# Tuning a nanobody against a bacterial MPN domain

The target was an MPN domain-containing protein from Pseudomonadota. All structures and binding effects described here were computed, and none was tested experimentally.

Target sequence: MFTEKEVRFIALAHKIVARRLITSDSMSSPALMHEYLFTKLAVLEHEVFLLILLDNQHRIIESVEISRGTIDQASVYPREVVKTALQYNAAVVMFAHNHPSGVAEPSRADHQITERLQAALGLVDIRVLDHFVVGGETIISFAERGYL

Starting nanobody: QVQLQESGGGLVQPGGSLRLSCAASGLTGIITFMGWFRQAPGKEREFVAMIYVRDGSADYADSVKGRFTISRDNGKNTVYLQMDSLKPEDTAVYYCAAIQLRLGYYLGLDFLRSWGQGTQVTVSS

The two are predicted to dock like this:
Amino acid sequence: MFTEKEVRFIALAHKIVARRLITSDSMSSPALMHEYLFTKLAVLEHEVFLLILLDNQHRIIESVEISRGTIDQASVYPREVVKTALQYNAAVVMFAHNHPSGVAEPSRADHQITERLQAALGLVDIRVLDHFVVGGETIISFAERGYL
Amino acid sequence: QVQLQESGGGLVQPGGSLRLSCAASGLTGIITFMGWFRQAPGKEREFVAMIYVRDGSADYADSVKGRFTISRDNGKNTVYLQMDSLKPEDTAVYYCAAIQLRLGYYLGLDFLRSWGQGTQVTVSS
């Protein structure tokens, strides 16, 4: 749980990282991606599911919020994710979402939606590099855990 | 434990200058952001300046732009706040804050937030 002063500090850090995305826009560095996701998602009191769209050099094209509120199969649609990825001409994608509870451990539903989206994107030759879950001060990577 | 130590505060006349320092110690990871906040008596704590330690990108509150400069000591965990053209409204306790990225080896990555105890700056005739 974050205090009001901590939320303010984190929000200001996010403004700096977000400007870096505009000027440099390379997320090939894991540290910059983790700083972006932490500062964007850790303090939110509701769940947000992000689709992160990348080019062939793994630079961020765009980060799109595709669901707000409880994340489940009824709120995240493979059809809409595929449409968005194709619209932006993404070569590769990543996912990220937060757990307002502060517990970053992926749920069974998180695994299921990740598998569904990976299968759907695979049919159009778009690779899913990772899925990050932000809970409190912790970020968990599906890829590092071997879930992908 | 991560500790932040502010220094450089003092009494100065309007139009004068001070340089604040914030040194971090007891690290278990990499400092990613450092910043300065201030609190005048009876007021809410407000943002002053922040630096992204990796590349030196900085941001400032509008009230201090052009007068204050935040900088880092490359290769060290120390940041500075050069305060020029000081005004009486700059009188406050100045606090340093940092975000540290701590690498977890099996379960992911952790971030830690730290705050300093403050240093008093007084601008008066």

With residues numbered sequentially along each chain, the nanobody's F33, F37, F47 and M50 lay against a target helix bearing F9, L12, A13, I16 and V17. CDR2 formed salt bridges with the target's R19, R20 and E35, while CDR3 reached its H34, F38 and the stretch from E137 to I139.

Each step made replacements in the parent sequence, meaning the best design up to that point, and was compared with it.

## 1. L112K + R113Y

Predicted binding was much weaker, and the model found no reliable pose. In CDR3, L112 had only grazed the target's E137, but R113 had packed against target F2 and I10 and formed salt bridges with E6 and E137. Tyrosine cannot supply that positive charge, although either replacement could have been responsible.

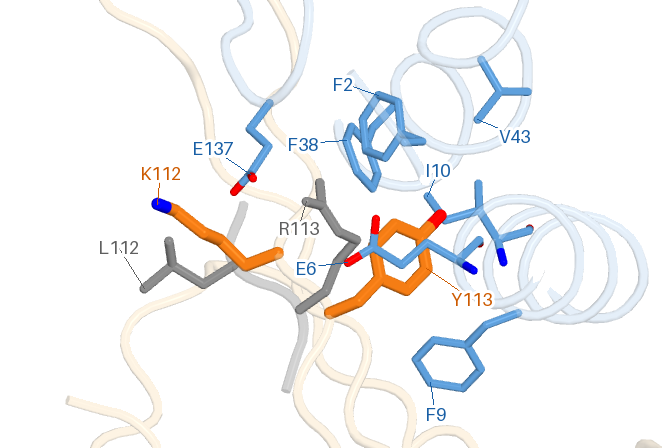
R113Y + L112K on the earlier pose near target F2, E6, I10 and E137, with old side chains gray, new ones orange and target residues blue. Only one of the repeated predictions is pictured each time, with dashes for its possible hydrogen bonds; only those that persist from model to model count as bonds in the text.

## 2. A98L + L112V

This pair also made predicted binding far weaker, leaving the placement uncertain. The two CDR3 residues had made only marginal contact with target F9 and E137, respectively. Lost contacts explain little here, so the loop's own shape may have suffered.

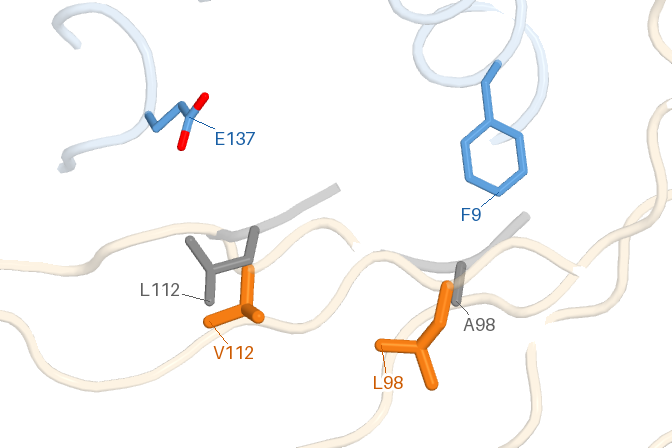
A98L + L112V beside target F9 and E137.

## 3. Y106K + L107S

Predicted binding became stronger, and this variant became the parent sequence. The pose shifted: CDR3 position 107 left target R145, and its serine hydrogen-bonded to target H34 and paired backbones with I139. The nanobody's R102 also gained a hydrogen bond to the target's E137 backbone. These bonds may have outweighed placing K106 near the like-charged target R145, but neither replacement was tried alone.

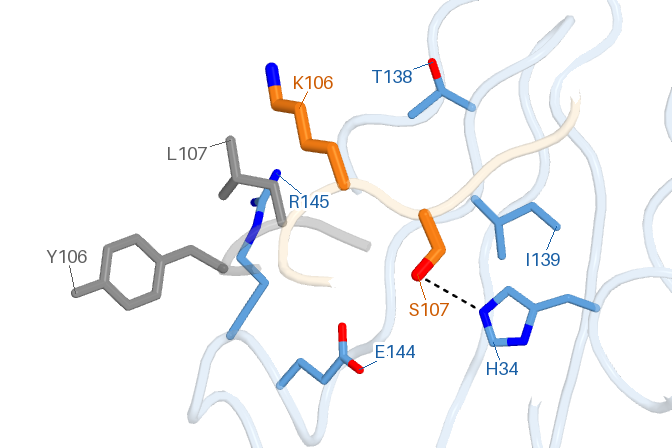
L107S + Y106K near target H34, I139 and R145, with the old binder laid onto the new pose.

## 4. G104R

With this replacement, predicted binding was much weaker. The CDR3 glycine had scarcely reached target E144. Arginine packed against target T138, but the nanobody's R102 lost its new hydrogen bond and L101 left target A31. The loop may need glycine's small size or flexibility.

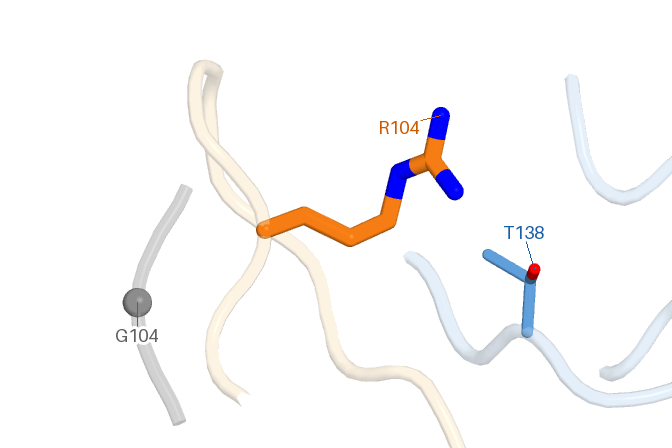
G104R beside target T138, with the old binder laid onto the new pose.

## 5. R54N

The model predicted far weaker binding. R54 in CDR2 had formed a salt bridge with target E35, whereas the shorter, neutral asparagine made no lasting contact. Losing the charge pair was the likely cause.

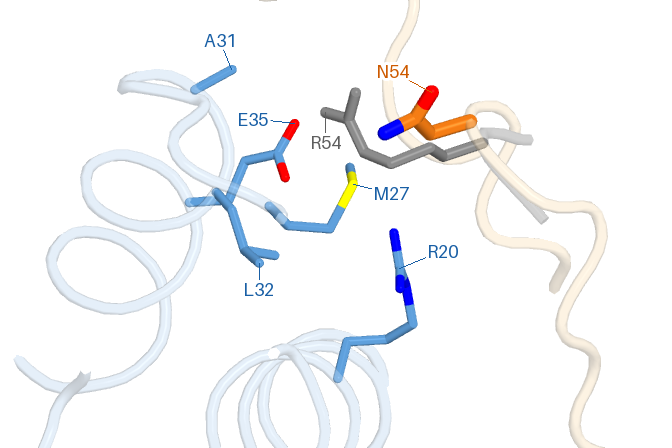
R54N near target A31, L32 and E35.

## 6. D55L

Predicted binding again came out much weaker, with no dependable pose. D55 in CDR2 had packed against target R20 and formed a salt bridge with it. Leucine offers no negative charge, which probably made it a poor neighbor for the arginine.

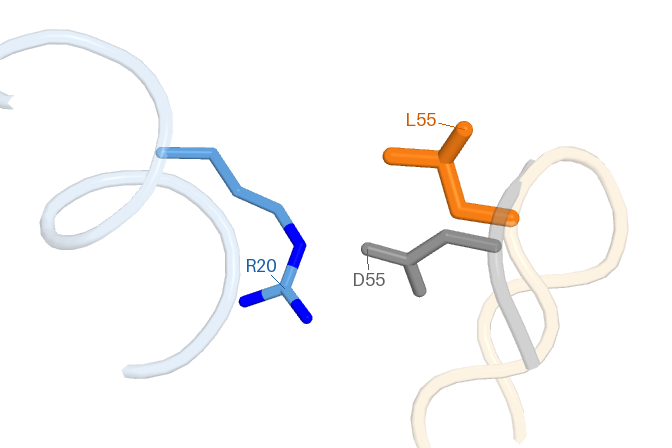
D55L on the earlier pose, beside target R20.

## 7. M50F + A97V

Together, these gave far weaker predicted binding and an unresolved pose. M50 in CDR2 had nestled against target F9, L12, A13 and I16, while A97 in CDR3 just brushed F9. A rigid ring at position 50 may have crowded the helix, though the pair left the cause open.

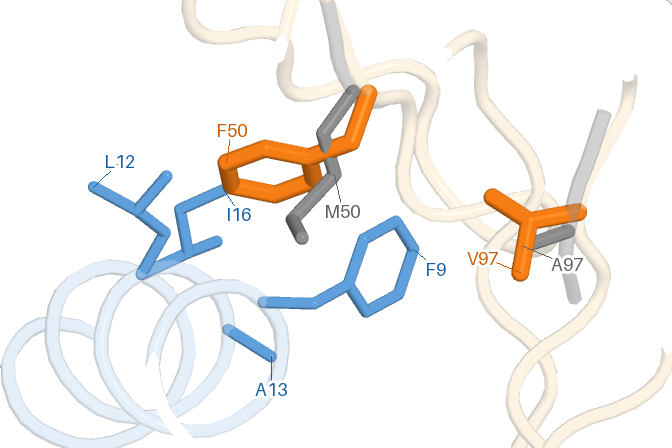
M50F + A97V on the earlier pose, near target F9, L12, A13 and I16.

## 8. D59T + L101P

Much weaker binding was predicted. Position 59 in CDR2 made little contact before or after. In CDR3, L101 had packed against target A31 and H34, and proline kept neither contact. Proline also constrains the backbone and may have distorted the loop, but its effect was not isolated.

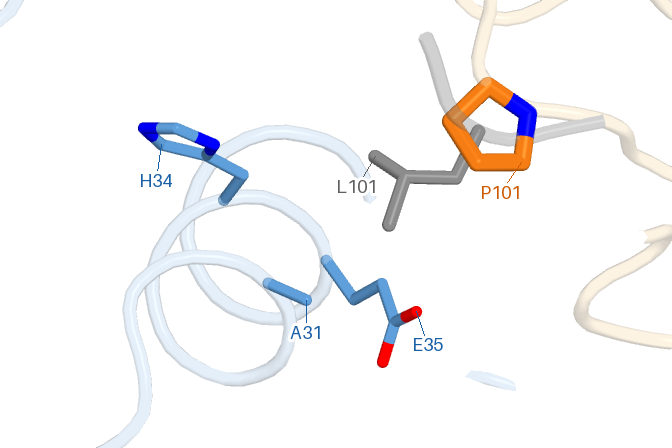
L101P near target A31, H34 and E35.

## 9. T32N + Y52F

Predicted binding was far weaker, and no convincing pose emerged. T32 in CDR1 had rested against target E35, and Y52 in CDR2 had hydrogen-bonded to it while packing against target I16 and R20. Phenylalanine lacks the hydroxyl for that bond, but both replacements altered the surroundings of the same glutamate.

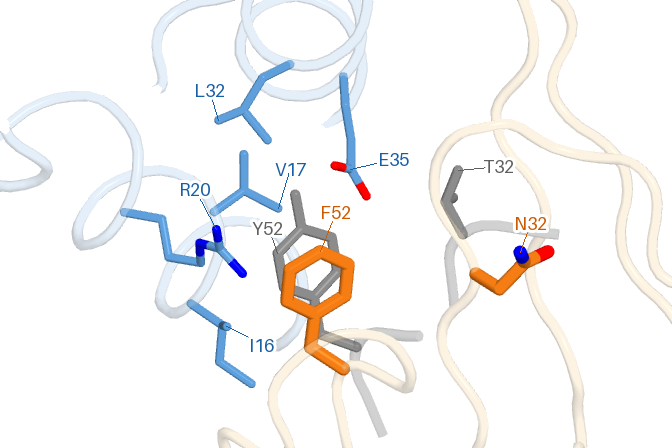
Y52F + T32N near target I16, R20 and E35.

## 10. Y52K

Lysine here made predicted binding much weaker, without a reliable pose. Although it could in principle pair with target E35, it lacks the ring that had packed against target I16 and R20. A positive charge was apparently no substitute for tyrosine's shape and hydroxyl.

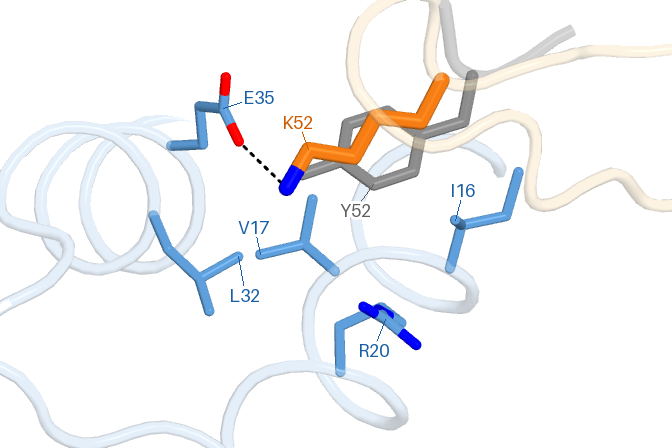
Y52K near target I16, R20 and E35.

## 11. A97I

The prediction was for stronger binding, and A97I joined the parent sequence. At the base of CDR3, alanine had hardly reached target F9. Isoleucine packed against the ring, plausibly filling a hydrophobic gap, while some contacts elsewhere rearranged. This made M50F the likelier culprit in step 7.

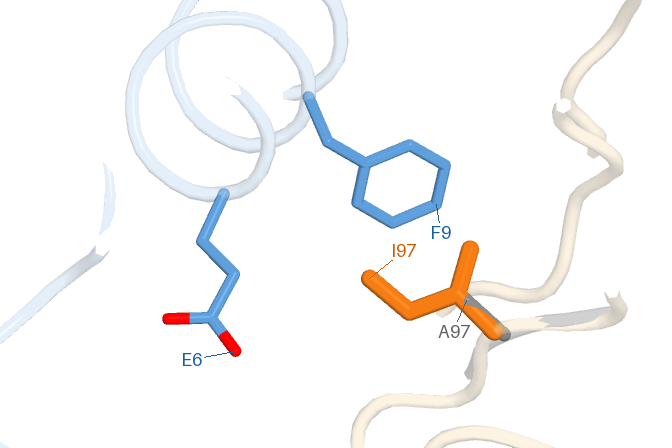
A97I beside target E6 and F9.

## 12. F33I + L101Y

Predicted binding was weaker. In CDR1, isoleucine kept phenylalanine's contacts with target F9 and A13 but lost V17 and T39. Position 101, by then without a steady contact, gained packing against target A31 and H34 and a hydrogen bond to H34. Those gains may have been too small to offset the missing ring at position 33.

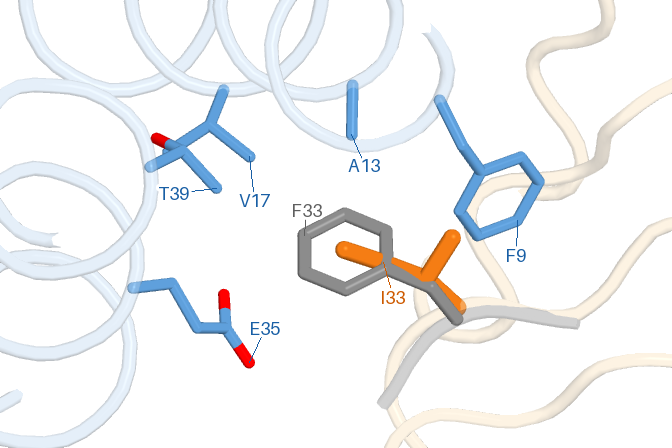
F33I among target F9, A13, V17 and T39.

## 13. L112R

This replacement led to far weaker predicted binding and no settled pose. Leucine had only skimmed target E137, so the contacts did not explain the result. Variants carrying lysine or valine here had also lost their poses, suggesting that leucine helps hold CDR3 in shape.

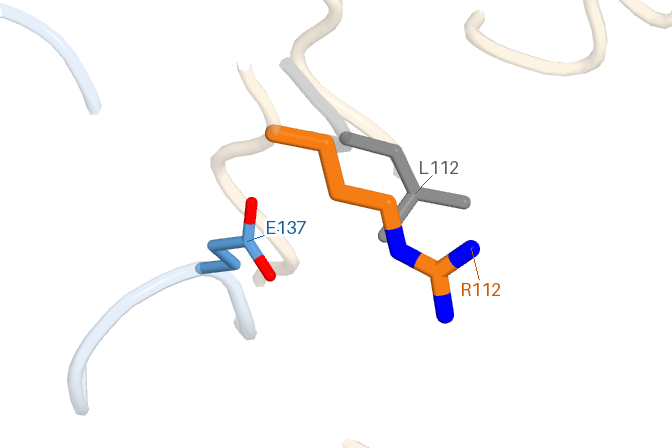
L112R on the earlier pose, beside target E137.

## 14. Y52F

Tried alone, Y52F still gave much weaker predicted binding, with the pose in doubt. Tyrosine had packed against target I16 and V17 and hydrogen-bonded to E35. Since phenylalanine removes only the hydroxyl, that bond appeared to be important.

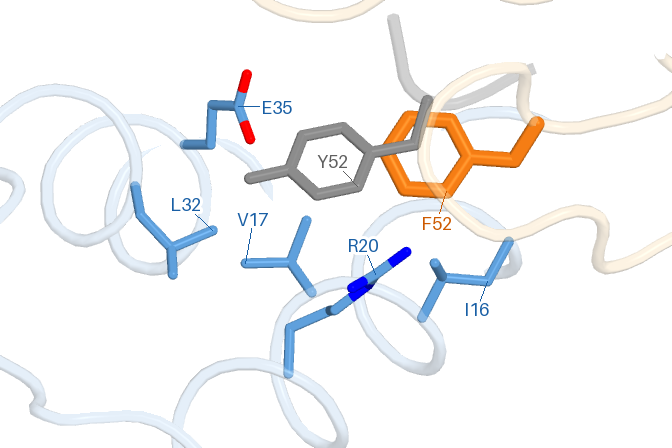
Y52F near target I16, V17 and E35.

## 15. F33Y

Predicted binding was far weaker here too, and the model could not place the nanobody reliably. F33 had sat among target F9, A13, V17 and T39. An added hydroxyl may have been too bulky or too polar for this largely hydrophobic patch.

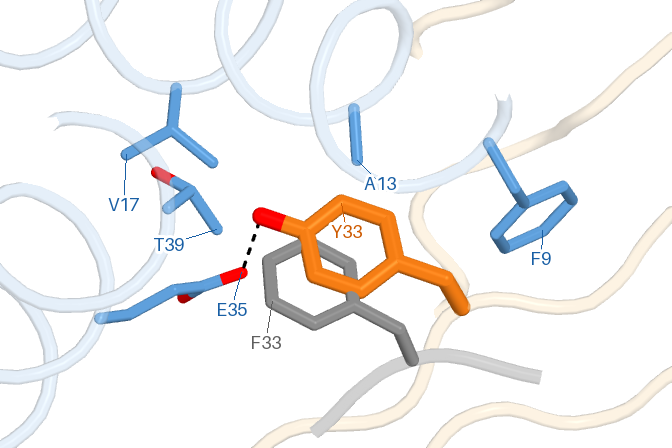
F33Y among target F9, A13, V17 and T39.

## 16. M50I + V53W

Stronger binding was predicted, so both CDR2 replacements entered the parent sequence. I50 kept the packing against target F9, L12 and A13 but gave up I16, and framework R45 gained contact with target K5. Position 53 had no steady contact before or after. Compact isoleucine may have fitted the helix better, but the contacts did not clearly explain the gain or divide the credit.

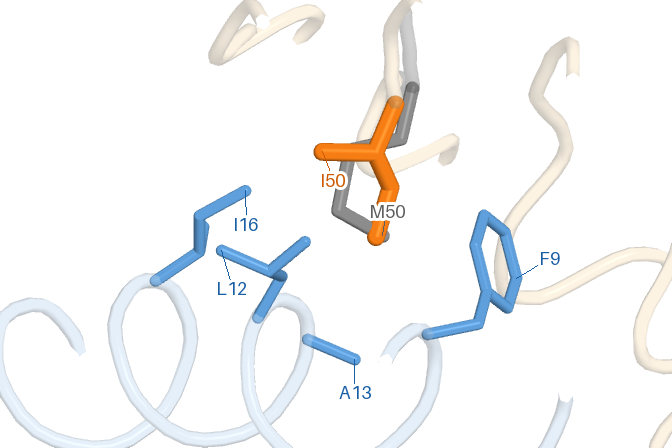
M50I against target F9, L12, A13 and I16.

## 17. D59G + F111W

This combination made predicted binding much weaker. Glycine removed the salt bridge that D59 had by then formed with target K15, and the nanobody's S57 lost its hydrogen bond to target R20. In CDR3, tryptophan kept most of phenylalanine's contacts but packed against target E137 instead of I139. Either the lost charge or the larger ring could have mattered.

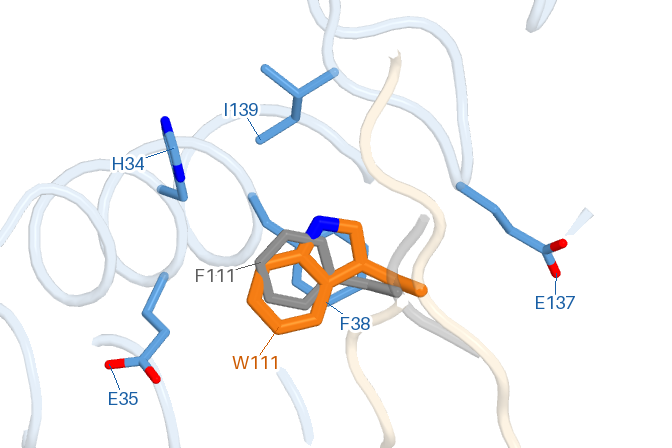
F111W among target H34, E35, F38, E137 and I139.

## 18. R54N

Repeated in the newer parent sequence, R54N again yielded far weaker predicted binding. The salt bridge to target E35 vanished, and the nanobody's Y52 lost contact with target V17. The same result in two backgrounds supported the value of this charge pair.

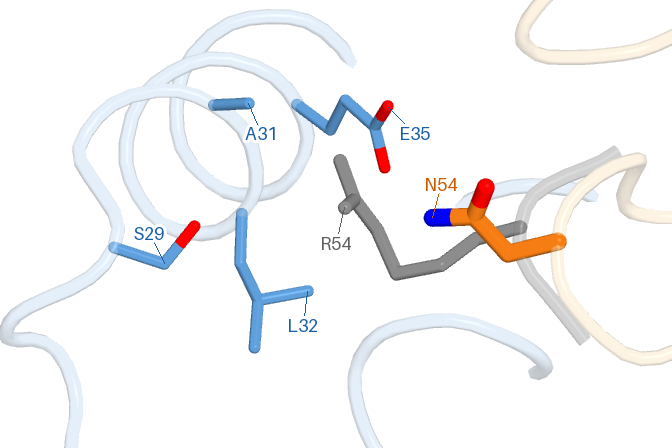
R54N near target A31, L32 and E35.

## What this target wants from a binder

The best design came from step 16 and carried M50I + V53W + A97I + Y106K + L107S. Its modeled interface was confident, and its predicted binding was much stronger than that of the starting design.

Final nanobody: QVQLQESGGGLVQPGGSLRLSCAASGLTGIITFMGWFRQAPGKEREFVAIIYWRDGSADYADSVKGRFTISRDNGKNTVYLQMDSLKPEDTAVYYCIAIQLRLGYKSGLDFLRSWGQGTQVTVSS

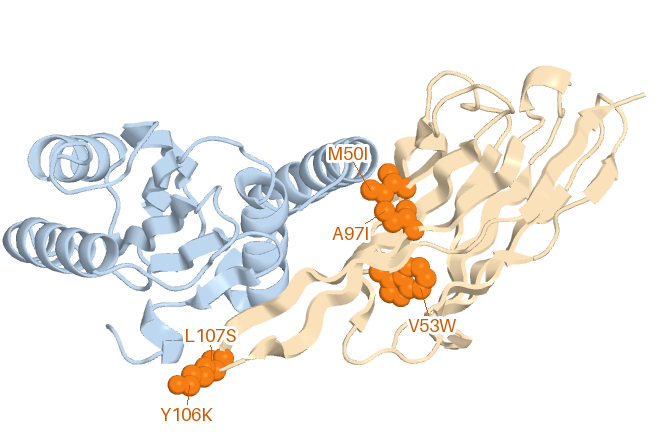
The final complex, with the target pale blue, the nanobody pale orange and side chains that differ from the start as orange spheres.

The predictions favored hydrophobic cover for the target's F9, L12, A13 and V17, supplied by the nanobody's F33 and isoleucines at 50 and 97. Around that patch they favored matched polar partners: the nanobody's Y52 hydroxyl and R54 charge for target E35, and its acidic D55 for target R20. Salt bridges from D59 to target K15 and from R113 to target E6 and E137 also persisted, though neither position was changed alone.

In CDR3, the favored design packed F111 against target H34 and F38 and made backbone hydrogen bonds to target E137 and I139. The predictions argued against removing the charges at nanobody positions 54 and 55, removing the hydroxyl at 52 or adding one at 33. They also discouraged replacing G104 or L112, which made little target contact but may have shaped the loop.